A binder at this site had to satisfy two kinds of chemistry on one helical surface: a dense run of lysines and arginines and, beside it, a leucine and tyrosine patch bordered by glutamates. The target was tubulin-specific chaperone A from Trebouxiaceae. None of the binders was made or assayed, and all structures and binding effects are predictions.

Target sequence: MADQEIRQVKIKTGSVRRLAKELALYEKEREAEQAKVDRLKADGAEIHDLKHAENVLAEASMMIPDTRQRLQAALGDLKYLVAEVEDNPDVIASEEFAAAKAIIAEMEPLFQ

Starting antibody Fv: VH: QVQLKESGPGLVAPSQSLSITCTVSGFSLTSYDVNWVRQPPGKGLEWLGMIIRSGFAFYNSALKSRLSISKDNSKSQVFLKMNSLHTDDTARYYCARDNIDSPMYWGQGTTLTVSS VL: DIQMTQSPASLSASVGETVTITCRASGNIVSELAWYQQKQGKSPQLLVYYASFLEDGVPSRFSGSGSGTQYSLKINSLQPEDFGSYYCQHELYPPYTFGGGTKLEIK

Modelled complex:
Amino acid sequence: MADQEIRQVKIKTGSVRRLAKELALYEKEREAEQAKVDRLKADGAEIHDLKHAENVLAEASMMIPDTRQRLQAALGDLKYLVAEVEDNPDVIASEEFAAAKAIIAEMEPLFQ
Amino acid sequence: QVQLKESGPGLVAPSQSLSITCTVSGFSLTSYDVNWVRQPPGKGLEWLGMIIRSGFAFYNSALKSRLSISKDNSKSQVFLKMNSLHTDDTARYYCARDNIDSPMYWGQGTTLTVSS
Amino acid sequence: DIQMTQSPASLSASVGETVTITCRASGNIVSELAWYQQKQGKSPQLLVYYASFLEDGVPSRFSGSGSGTQYSLKINSLQPEDFGSYYCQHELYPPYTFGGGTKLEIK
């Protein structure tokens, strides 16, 4: 059943890649909202406008821990699957398995 | 069965505003990001922006002051709006689902002509 | 913002030849690079994602490679259907800029 195992490796690799990109995008969103807050402070903006921008920044900041937790869980699932299938020569020869190993290597340092 | 289809006005005068709608089917806008790309006649691809699952949008830096991207998850629609049109905005406009998961899907595109 | 420099802008080749198209990123994009093919009058189609992995249905004569700031698309044994335009795009952080494109023409 190498085709089924390869398909599962591809699916779980995709989940990790999606969550990793989402985390990066939320970090960029937070950076943009932080820059807006800093600009408003430097320009002496009205307190209502500054407080609104700070609330938006706080909301954007909260999405990062949630996404990181989901990424950690998805990474764990992928690592378990890779360990489960790594004794199958047809699977370990696949491009899907190579992609899984690559994303694991890229993502693991984020959680040590 | 994943499909994206762009619809827009076709012809618009300079200095006016553009609104193009991308209607999606076969997936949820709460699960995938959507990108906007344009291509002037005979020229290359230009990334315009994207809207992510949260509803936050990212924009091409050169066009950011004129662009707005929004969506309605319940209608499965993504909206591209562009103000202060010039003739240089004449292009084919595409929406595309993010390629994080293979396969990737593009709409057929819709042509916008900006002319007097 | 990361800029993509694609070369050559145009390329003439015969059926059966092998060609290489290159993209250089202005900063490390960590293999977050896609290659697209666009035939005249059609939407772009994804060929390669994450620098080296083929989209489903793409012939094995296409291959992507590279890391860091330097990436290549290689087309072995060109076929008549391979002529058209090719674009790279980075996907590390928005803006997801495209390269300028390569028009591949039959010699």
């Amino acid at each position: 059943m190498a085709d089924q195992e390869i398909r599962q490796v591809k699916i779980k690799t995709g989940s990790v890649r999606r969550l990793a990109k989402e985390l990066a995008l939320y970090e960029k969103e937070r950076e943009a909202e932080q820059a807006k807050v800093d600009r408003l402070k430097a320009d002496g903006a009205e307190i209502h406008d500054l407080k609104h921008a700070e609330n938006v920044l706080a909301e954007a900041s909260m999405m990062i821990p949630d996404t990181r937790q989901r990424l950690q869980a998805a990474l764990g699932d992928l690592k378990y699957l890779v360990a489960e299938v790594e004794d199958n020569p047809d699977v370990i020869a696949s491009e899907e398995f190579a992609a899984a190993k690559a994303i694991i290597a890229e993502m693991e340092p984020l959680f040590q | 069965q994943v499909q994206l289809k762009e619809s827009g006005p076709g012809l618009v005068a300079p200095s006016q505003s553009l609104s193009i709608t991308c209607t999606v089917s076969g997936f949820s806008l709460t699960s995938y990001d959507v990108n906007w790309v344009r291509q002037p006649p005979g020229k290359g691809l230009e990334w315009l922006g994207m809207i992510i699952r949260s509803g936050f949008a990212f924009y091409n830096s050169a066009l950011k002051s004129r662009l707005s991207i929004s969506k309605d998850n319940s209608k499965s629609q993504v909206f591209l709006k562009m103000n202060s049109l010039h003739t240089d905005d004449t292009a084919r406009y595409y929406c595309a689902r993010d390629n994080i998961d293979s396969p990737m899907y593009w709409g057929q595109g819709t042509t916008l002509t900006v002319s007097s | 913002d990361i800029q993509m420099t694609q070369s050559p802008a145009s390329l003439s080749a015969s059926v059966g030849e092998t060609v290489t198209i290159t993209c250089r990123a202005s900063g490390n994009i960590v293999s977050e690079l896609a290659w697209y093919q666009q035939k005249q009058g059609k939407s772009p189609q994804l060929l390669v994602y994450y620098a080296s992995f083929l989209e489903d249905g793409v012939p094995s004569r296409f291959s992507g490679s590279g890391s860091g700031t330097q990436y290549s698309l290689k087309i072995n044994s060109l076929q008549p259907e391979d002529f058209g335009s090719y674009y790279c795009q980075h996907e590390l952080y928005p803006p997801y800029t495209f390269g300028g494109g390569t028009k591949l023409e039959i010699k």

Numbering is sequential along each chain. Binder residues carry HC (heavy chain) or LC (light chain), and unprefixed residues belong to the target.

In the starting design, which served as the first reference, HC Ile52, HC Phe58 and LC Pro94 gathered around Leu25, while HC Arg53 paired with Glu22. Carboxylates met the basic stretch: HC Asp101 at Arg18, LC Glu32 at Arg17 and Lys21, and LC Asp56 at Lys10.

Trial 1, HC I52E, ranked far lower than the reference. The isoleucine in CDR-H2 had rested against Leu25 and Tyr26, and the glutamate variant could not be placed reliably on the target. A charge was probably costly against that hydrophobic patch.

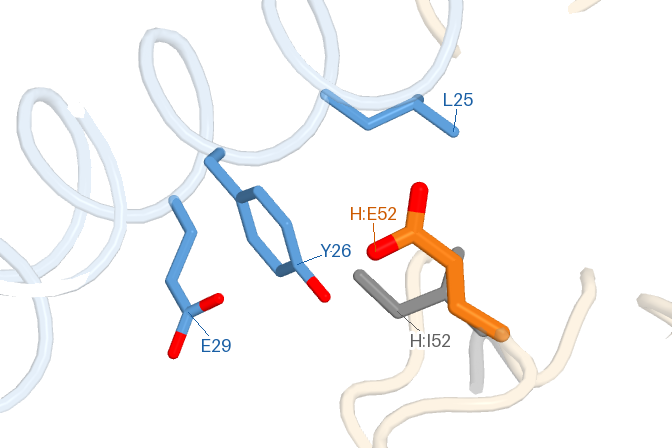
HC I52E overlaid on the earlier pose, with the old side chain gray, the new one orange, and target Leu25, Tyr26 and Glu29 blue. The close-ups each come from a single predicted structure, whose polar contacts are dashed; only those that persist from model to model count as bonds in the text.

Trial 2, HC F58K/LC Y50D, was predicted to bind more weakly. HC Lys58 exchanged packing against Leu25 and Lys28 for salt bridges to Glu29 and Glu59, and LC Asp50 paired with Arg17 and Arg18, where the tyrosine had only grazed Arg17. The binder moved, and HC Ser31 lost its backbone hydrogen bond to Arg18. The new ion pairs apparently did not repay the losses.

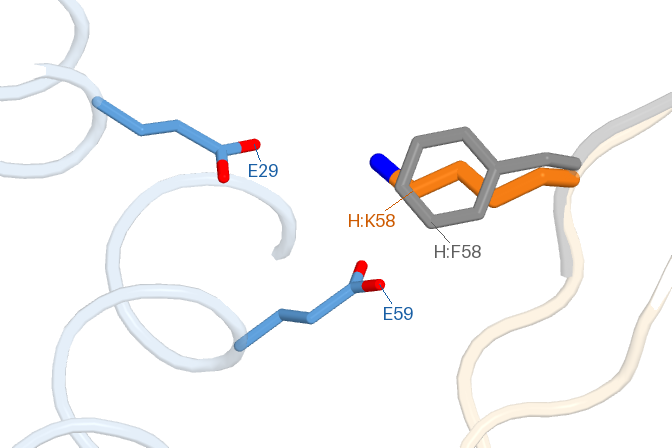
HC F58K with Glu29 and Glu59, the old binder overlaid on the new pose.

In trial 3, LC E91D ranked far higher and became the reference. The glutamate in CDR-L3 had offered only a backbone hydrogen bond to Lys21. Aspartate kept it and added salt bridges to Arg17 and Lys21, while LC Asp56 picked up Arg7. Since the charge was unchanged, the gain likely came from geometry, with a side chain one methylene shorter placing its carboxylate where both basic residues could use it.

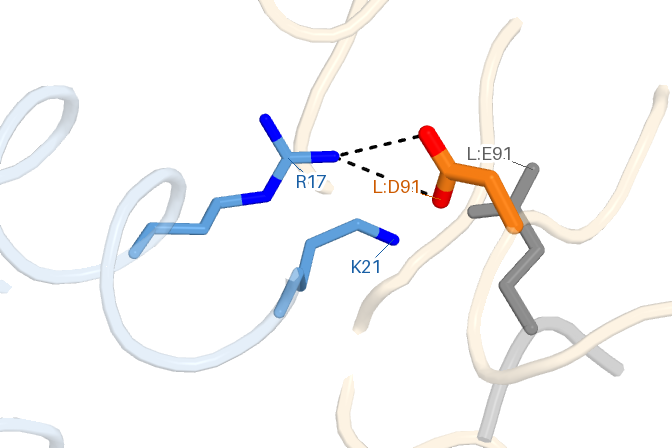
LC E91D with Arg17 and Lys21.

Trial 4 made LC D91W, and predicted binding was much weaker. The backbone hydrogen bond to Lys21 survived, but the salt bridges at this position disappeared, as did the one between LC Asp56 and Arg7. This fitted the idea that a well-placed carboxylate mattered more here than bulk.

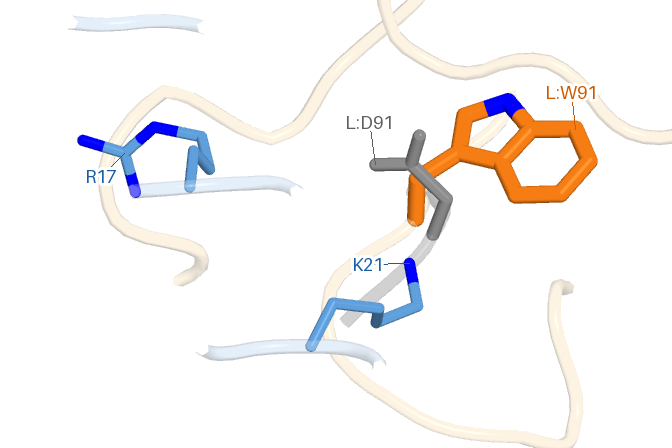
LC D91W beside Arg17 and Lys21.

HC D101Y, in trial 5, left the ranking about level and was not kept. A salt bridge to Arg18 gave way to packing against Gly14. Glycine leaves a helix surface open to a flat ring, which may have offset the lost ion pair.

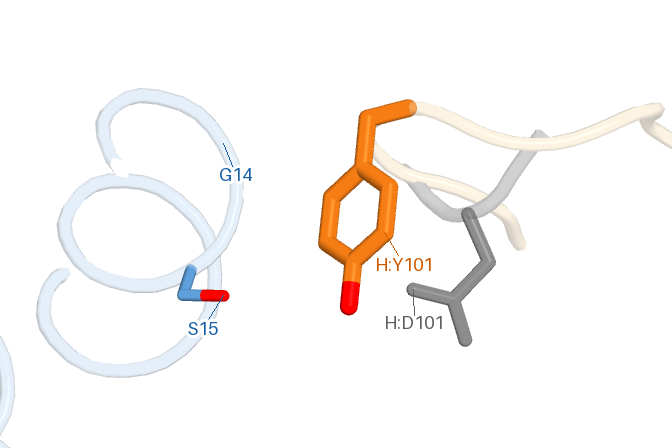
HC D101Y with Gly14 and Ser15, the old binder overlaid on the new pose.

Trial 6 took LC Y50D alone, and it ranked far lower. In this reference the tyrosine lay against Thr13, Arg17 and Ala99. Aspartate replaced all that with a salt bridge to Arg17, and the binder changed position. Even beside an arginine, broad aromatic contact seemed worth more than a complementary charge.

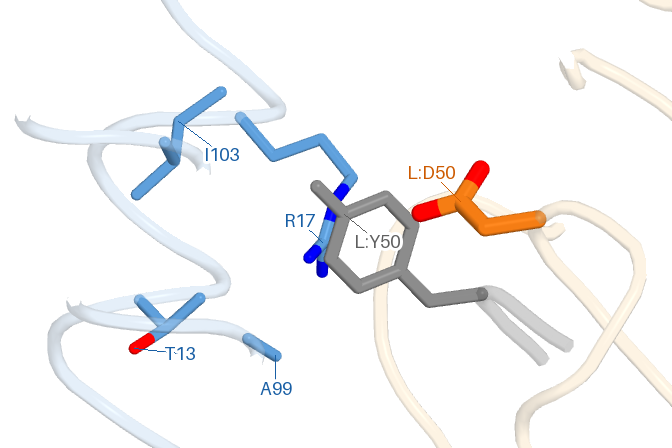
LC Y50D among Thr13, Arg17, Ala99 and Ile103.

With HC R53I/LC S52K, trial 7 was predicted to bind far more weakly. HC Arg53 had paired with Glu22 and hydrogen-bonded to Tyr26, both of which isoleucine hardly reached. LC Lys52 lost the serine's hydrogen bond to Glu95, and the Fv resettled. Any relief from removing a positive charge near Arg70 was apparently outweighed.

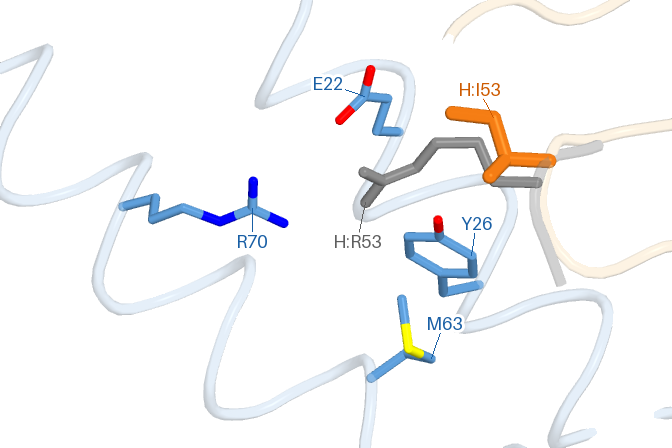
HC R53I with Glu22, Tyr26, Met63 and Arg70.

Trial 8, HC R53Y/LC L92W, ranked much lower. The tryptophan spread over Ala20, Lys21 and Ala24, where leucine had merely brushed Lys21. HC Tyr53, however, lost the Glu22 salt bridge and made only marginal contact with Tyr26 in an altered pose. Loss of the arginine was a plausible cause, though the tryptophan could also have displaced the binder.

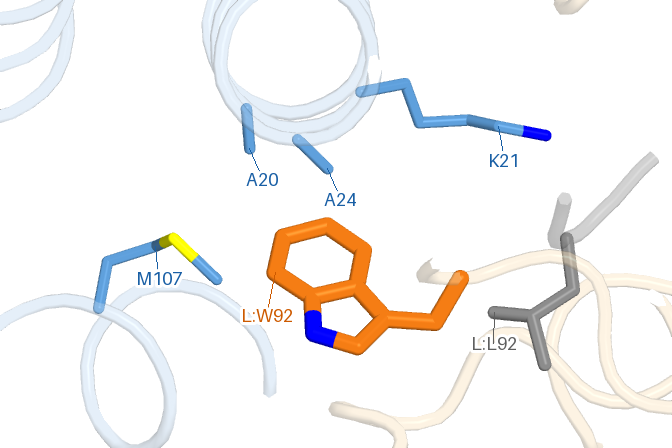
LC L92W with Ala20, Lys21, Ala24 and Met107.

Trial 9 combined HC D101L/LC E32Q and gave weaker predicted binding. HC Leu101 traded the Arg18 salt bridge for packing against Arg17 and a backbone hydrogen bond to Lys21. LC Gln32 held no lasting contact, whereas the glutamate had bridged to Arg17 and Lys21. Because HC 101 had tolerated a neutral tyrosine, the lost LC charge was the likelier cause, although it was not isolated.

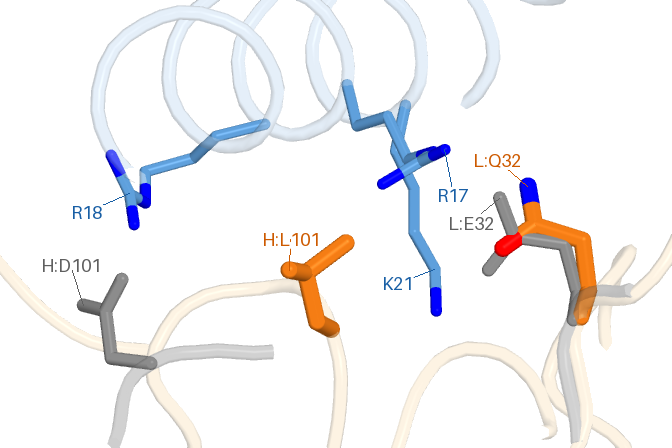
HC D101L/LC E32Q with Arg17, Arg18 and Lys21, the old binder overlaid on the new pose.

In trial 10, HC Y32V/LC S52W ranked lower. HC Tyr32 had no stable partner on the target, and valine only skimmed Arg18. LC Trp52 replaced a hydrogen bond to Glu95 with packing against Glu95 and Ala98. Covering a carboxylate without that bond may have been unfavorable, but the two mutations could not be separated.

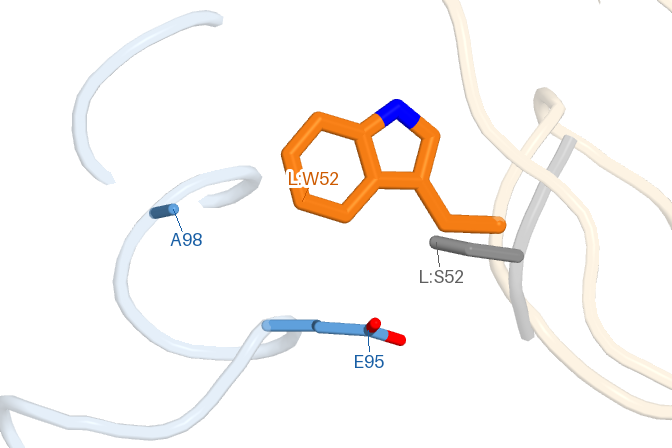
LC S52W beside Glu95 and Ala98.

Trial 11, HC I100G, was predicted to bind more tightly and was carried forward. The isoleucine in CDR-H3 had leaned on Arg18 and Lys21, and glycine made only faint contact there. Neighboring HC Asp101, however, gained a salt bridge to Arg17, and HC Arg53 no longer sat close to Arg70, though it lost its hydrogen bond to Tyr26. Less bulk and a more permissive backbone probably let the loop fit the basic stretch better.

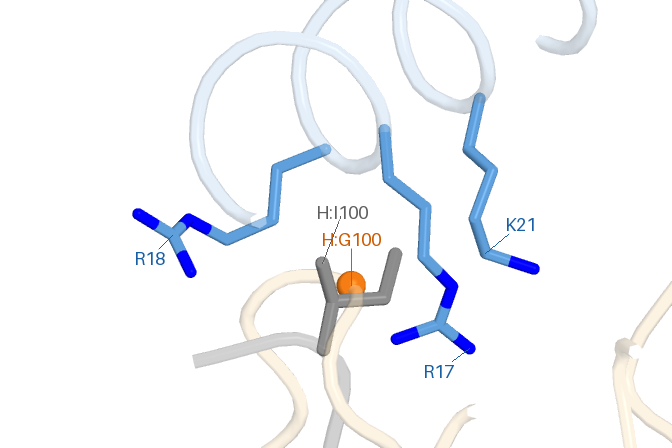
HC I100G with Arg17, Arg18 and Lys21.

Trial 12 applied HC R53I/LC S52K to the new reference and ranked far lower. LC Lys52 now lay against Glu95, which the serine scarcely reached, but HC Ile53 again forfeited the Glu22 salt bridge, and LC Asp91 let go of Arg17. With no serine hydrogen bond to lose this time, the result pointed more strongly to HC Arg53.

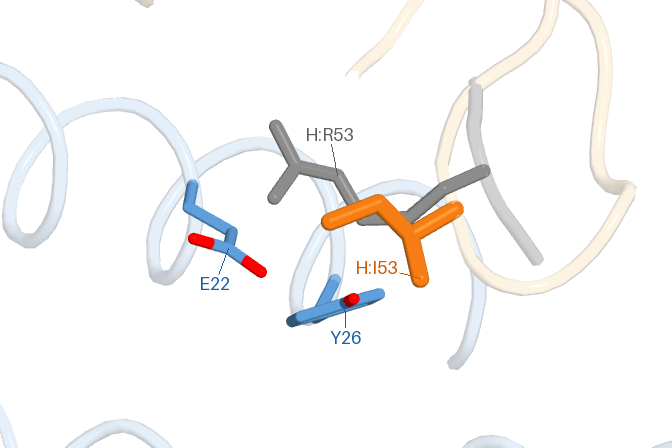
HC R53I beside Glu22 and Tyr26.

For HC S54T/LC V30I in trial 13, predicted binding was essentially unchanged, and the reference stayed. Threonine preserved the serine's hydrogen bond to Glu29 and contact with Met63 while adding Tyr26. LC Ile30 just reached Glu106, where valine had held no contact. Keeping the hydroxyl seemed sufficient, with little benefit from the added carbon.

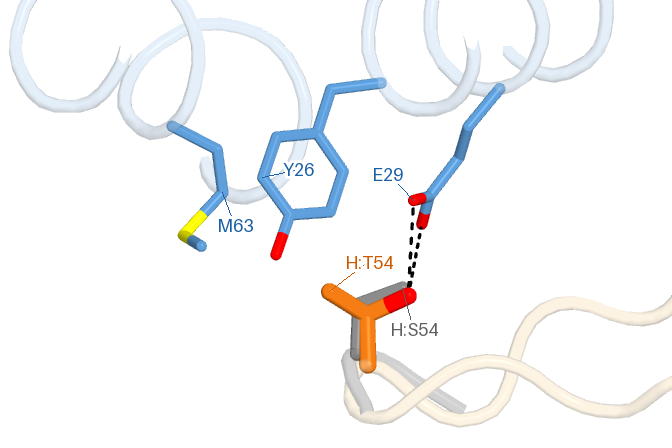
HC S54T with Tyr26, Glu29 and Met63.

Trial 14, HC S102G/LC E32D, ranked higher and became the reference. Glycine gave up the serine's slight contact with Arg17. LC Asp32 kept the salt bridge to Arg17 but lost the glutamate's packing there and its bridge to Lys21, and LC Asp91 lost its backbone hydrogen bond to Lys21. These contacts did not explain the gain, and neither mutation could be credited alone.

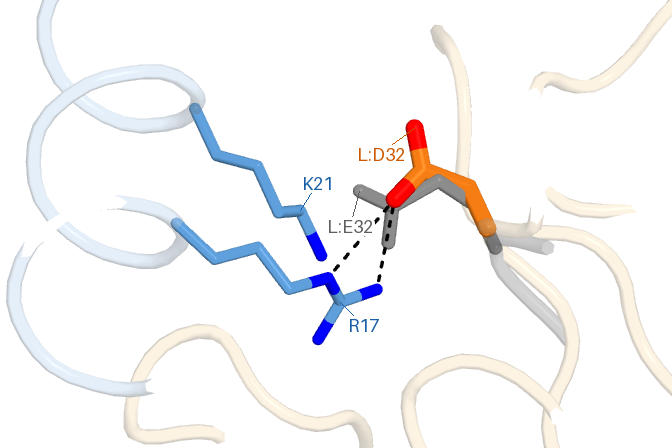
LC E32D with Arg17 and Lys21.

HC F56L, in trial 15, was predicted to bind much more weakly. The phenyl ring had covered Glu29 and Ala32, whereas leucine settled against Tyr26. The binder moved, parting HC Ile52 from Leu25, HC Ser54 from Glu29 and HC Phe58 from Lys28. The ring appeared to hold CDR-H2 in register along the helix.

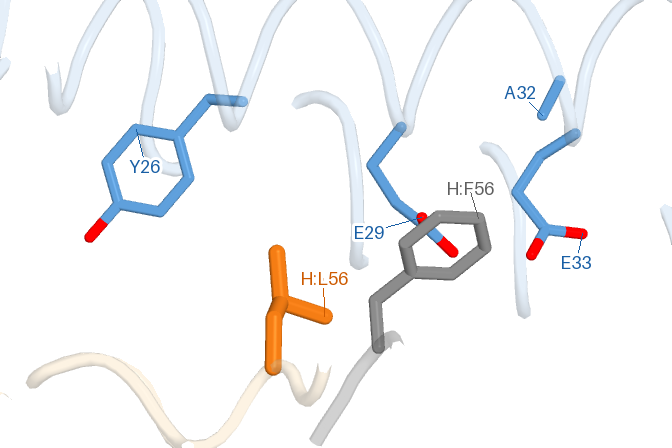
HC F56L among Tyr26, Glu29, Ala32 and Glu33.

Trial 16 introduced HC M50F, which ranked lower. Both side chains contacted Leu25, but with phenylalanine HC Ile52 lost that contact, and HC Gly100 lost the backbone hydrogen bonds it had by then formed to Arg17 and Lys21. The rigid ring may have crowded a space that flexible methionine fitted.

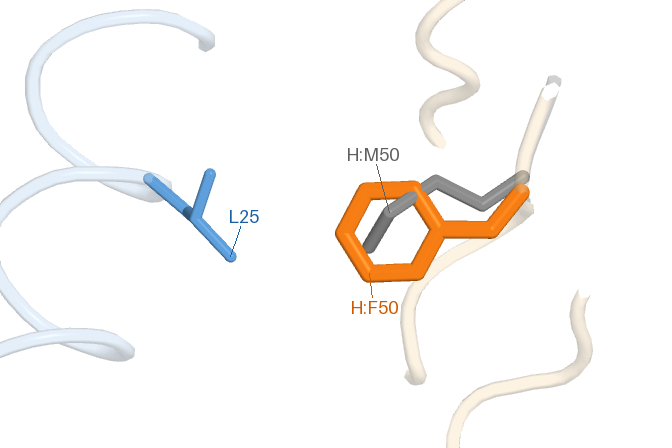
HC M50F beside Leu25.

The best design was that of trial 14, carrying HC I100G/HC S102G/LC E32D/LC E91D. It ranked far higher than the start, and its interface was predicted with confidence.

Final sequence: VH: QVQLKESGPGLVAPSQSLSITCTVSGFSLTSYDVNWVRQPPGKGLEWLGMIIRSGFAFYNSALKSRLSISKDNSKSQVFLKMNSLHTDDTARYYCARDNGDGPMYWGQGTTLTVSS VL: DIQMTQSPASLSASVGETVTITCRASGNIVSDLAWYQQKQGKSPQLLVYYASFLEDGVPSRFSGSGSGTQYSLKINSLQPEDFGSYYCQHDLYPPYTFGGGTKLEIK

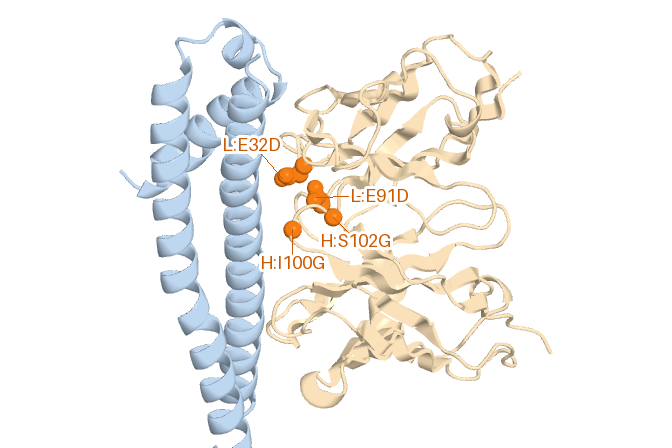
The final complex, with the target pale blue, the binder pale orange and the side chains that differ from the start as orange spheres.

Against the target's basic stretch, the predictions favored short, well-placed carboxylates. The clearest case was LC Asp91 at Arg17 and Lys21, accompanied by LC Asp32 and HC Asp101, although the last could be exchanged for tyrosine. They also favored glycine at HC 100, whose backbone could meet the same basic residues, while HC Gly102 and LC Asp32 were supported only as a pair.

Around Leu25 and Tyr26, they favored retaining hydrophobic HC Met50, HC Ile52 and probably HC Phe58, with an aromatic ring at HC 56 over Glu29 and Ala32 and another at LC 50 over Thr13 and Arg17. HC Arg53 opposite Glu22 appeared important, though it was only ever changed alongside another residue, and either serine or threonine served at HC 54. The changes to avoid were charge in the hydrophobic patch, extra bulk at LC 91 or HC 50, and giving up aromatic packing merely to gain a salt bridge.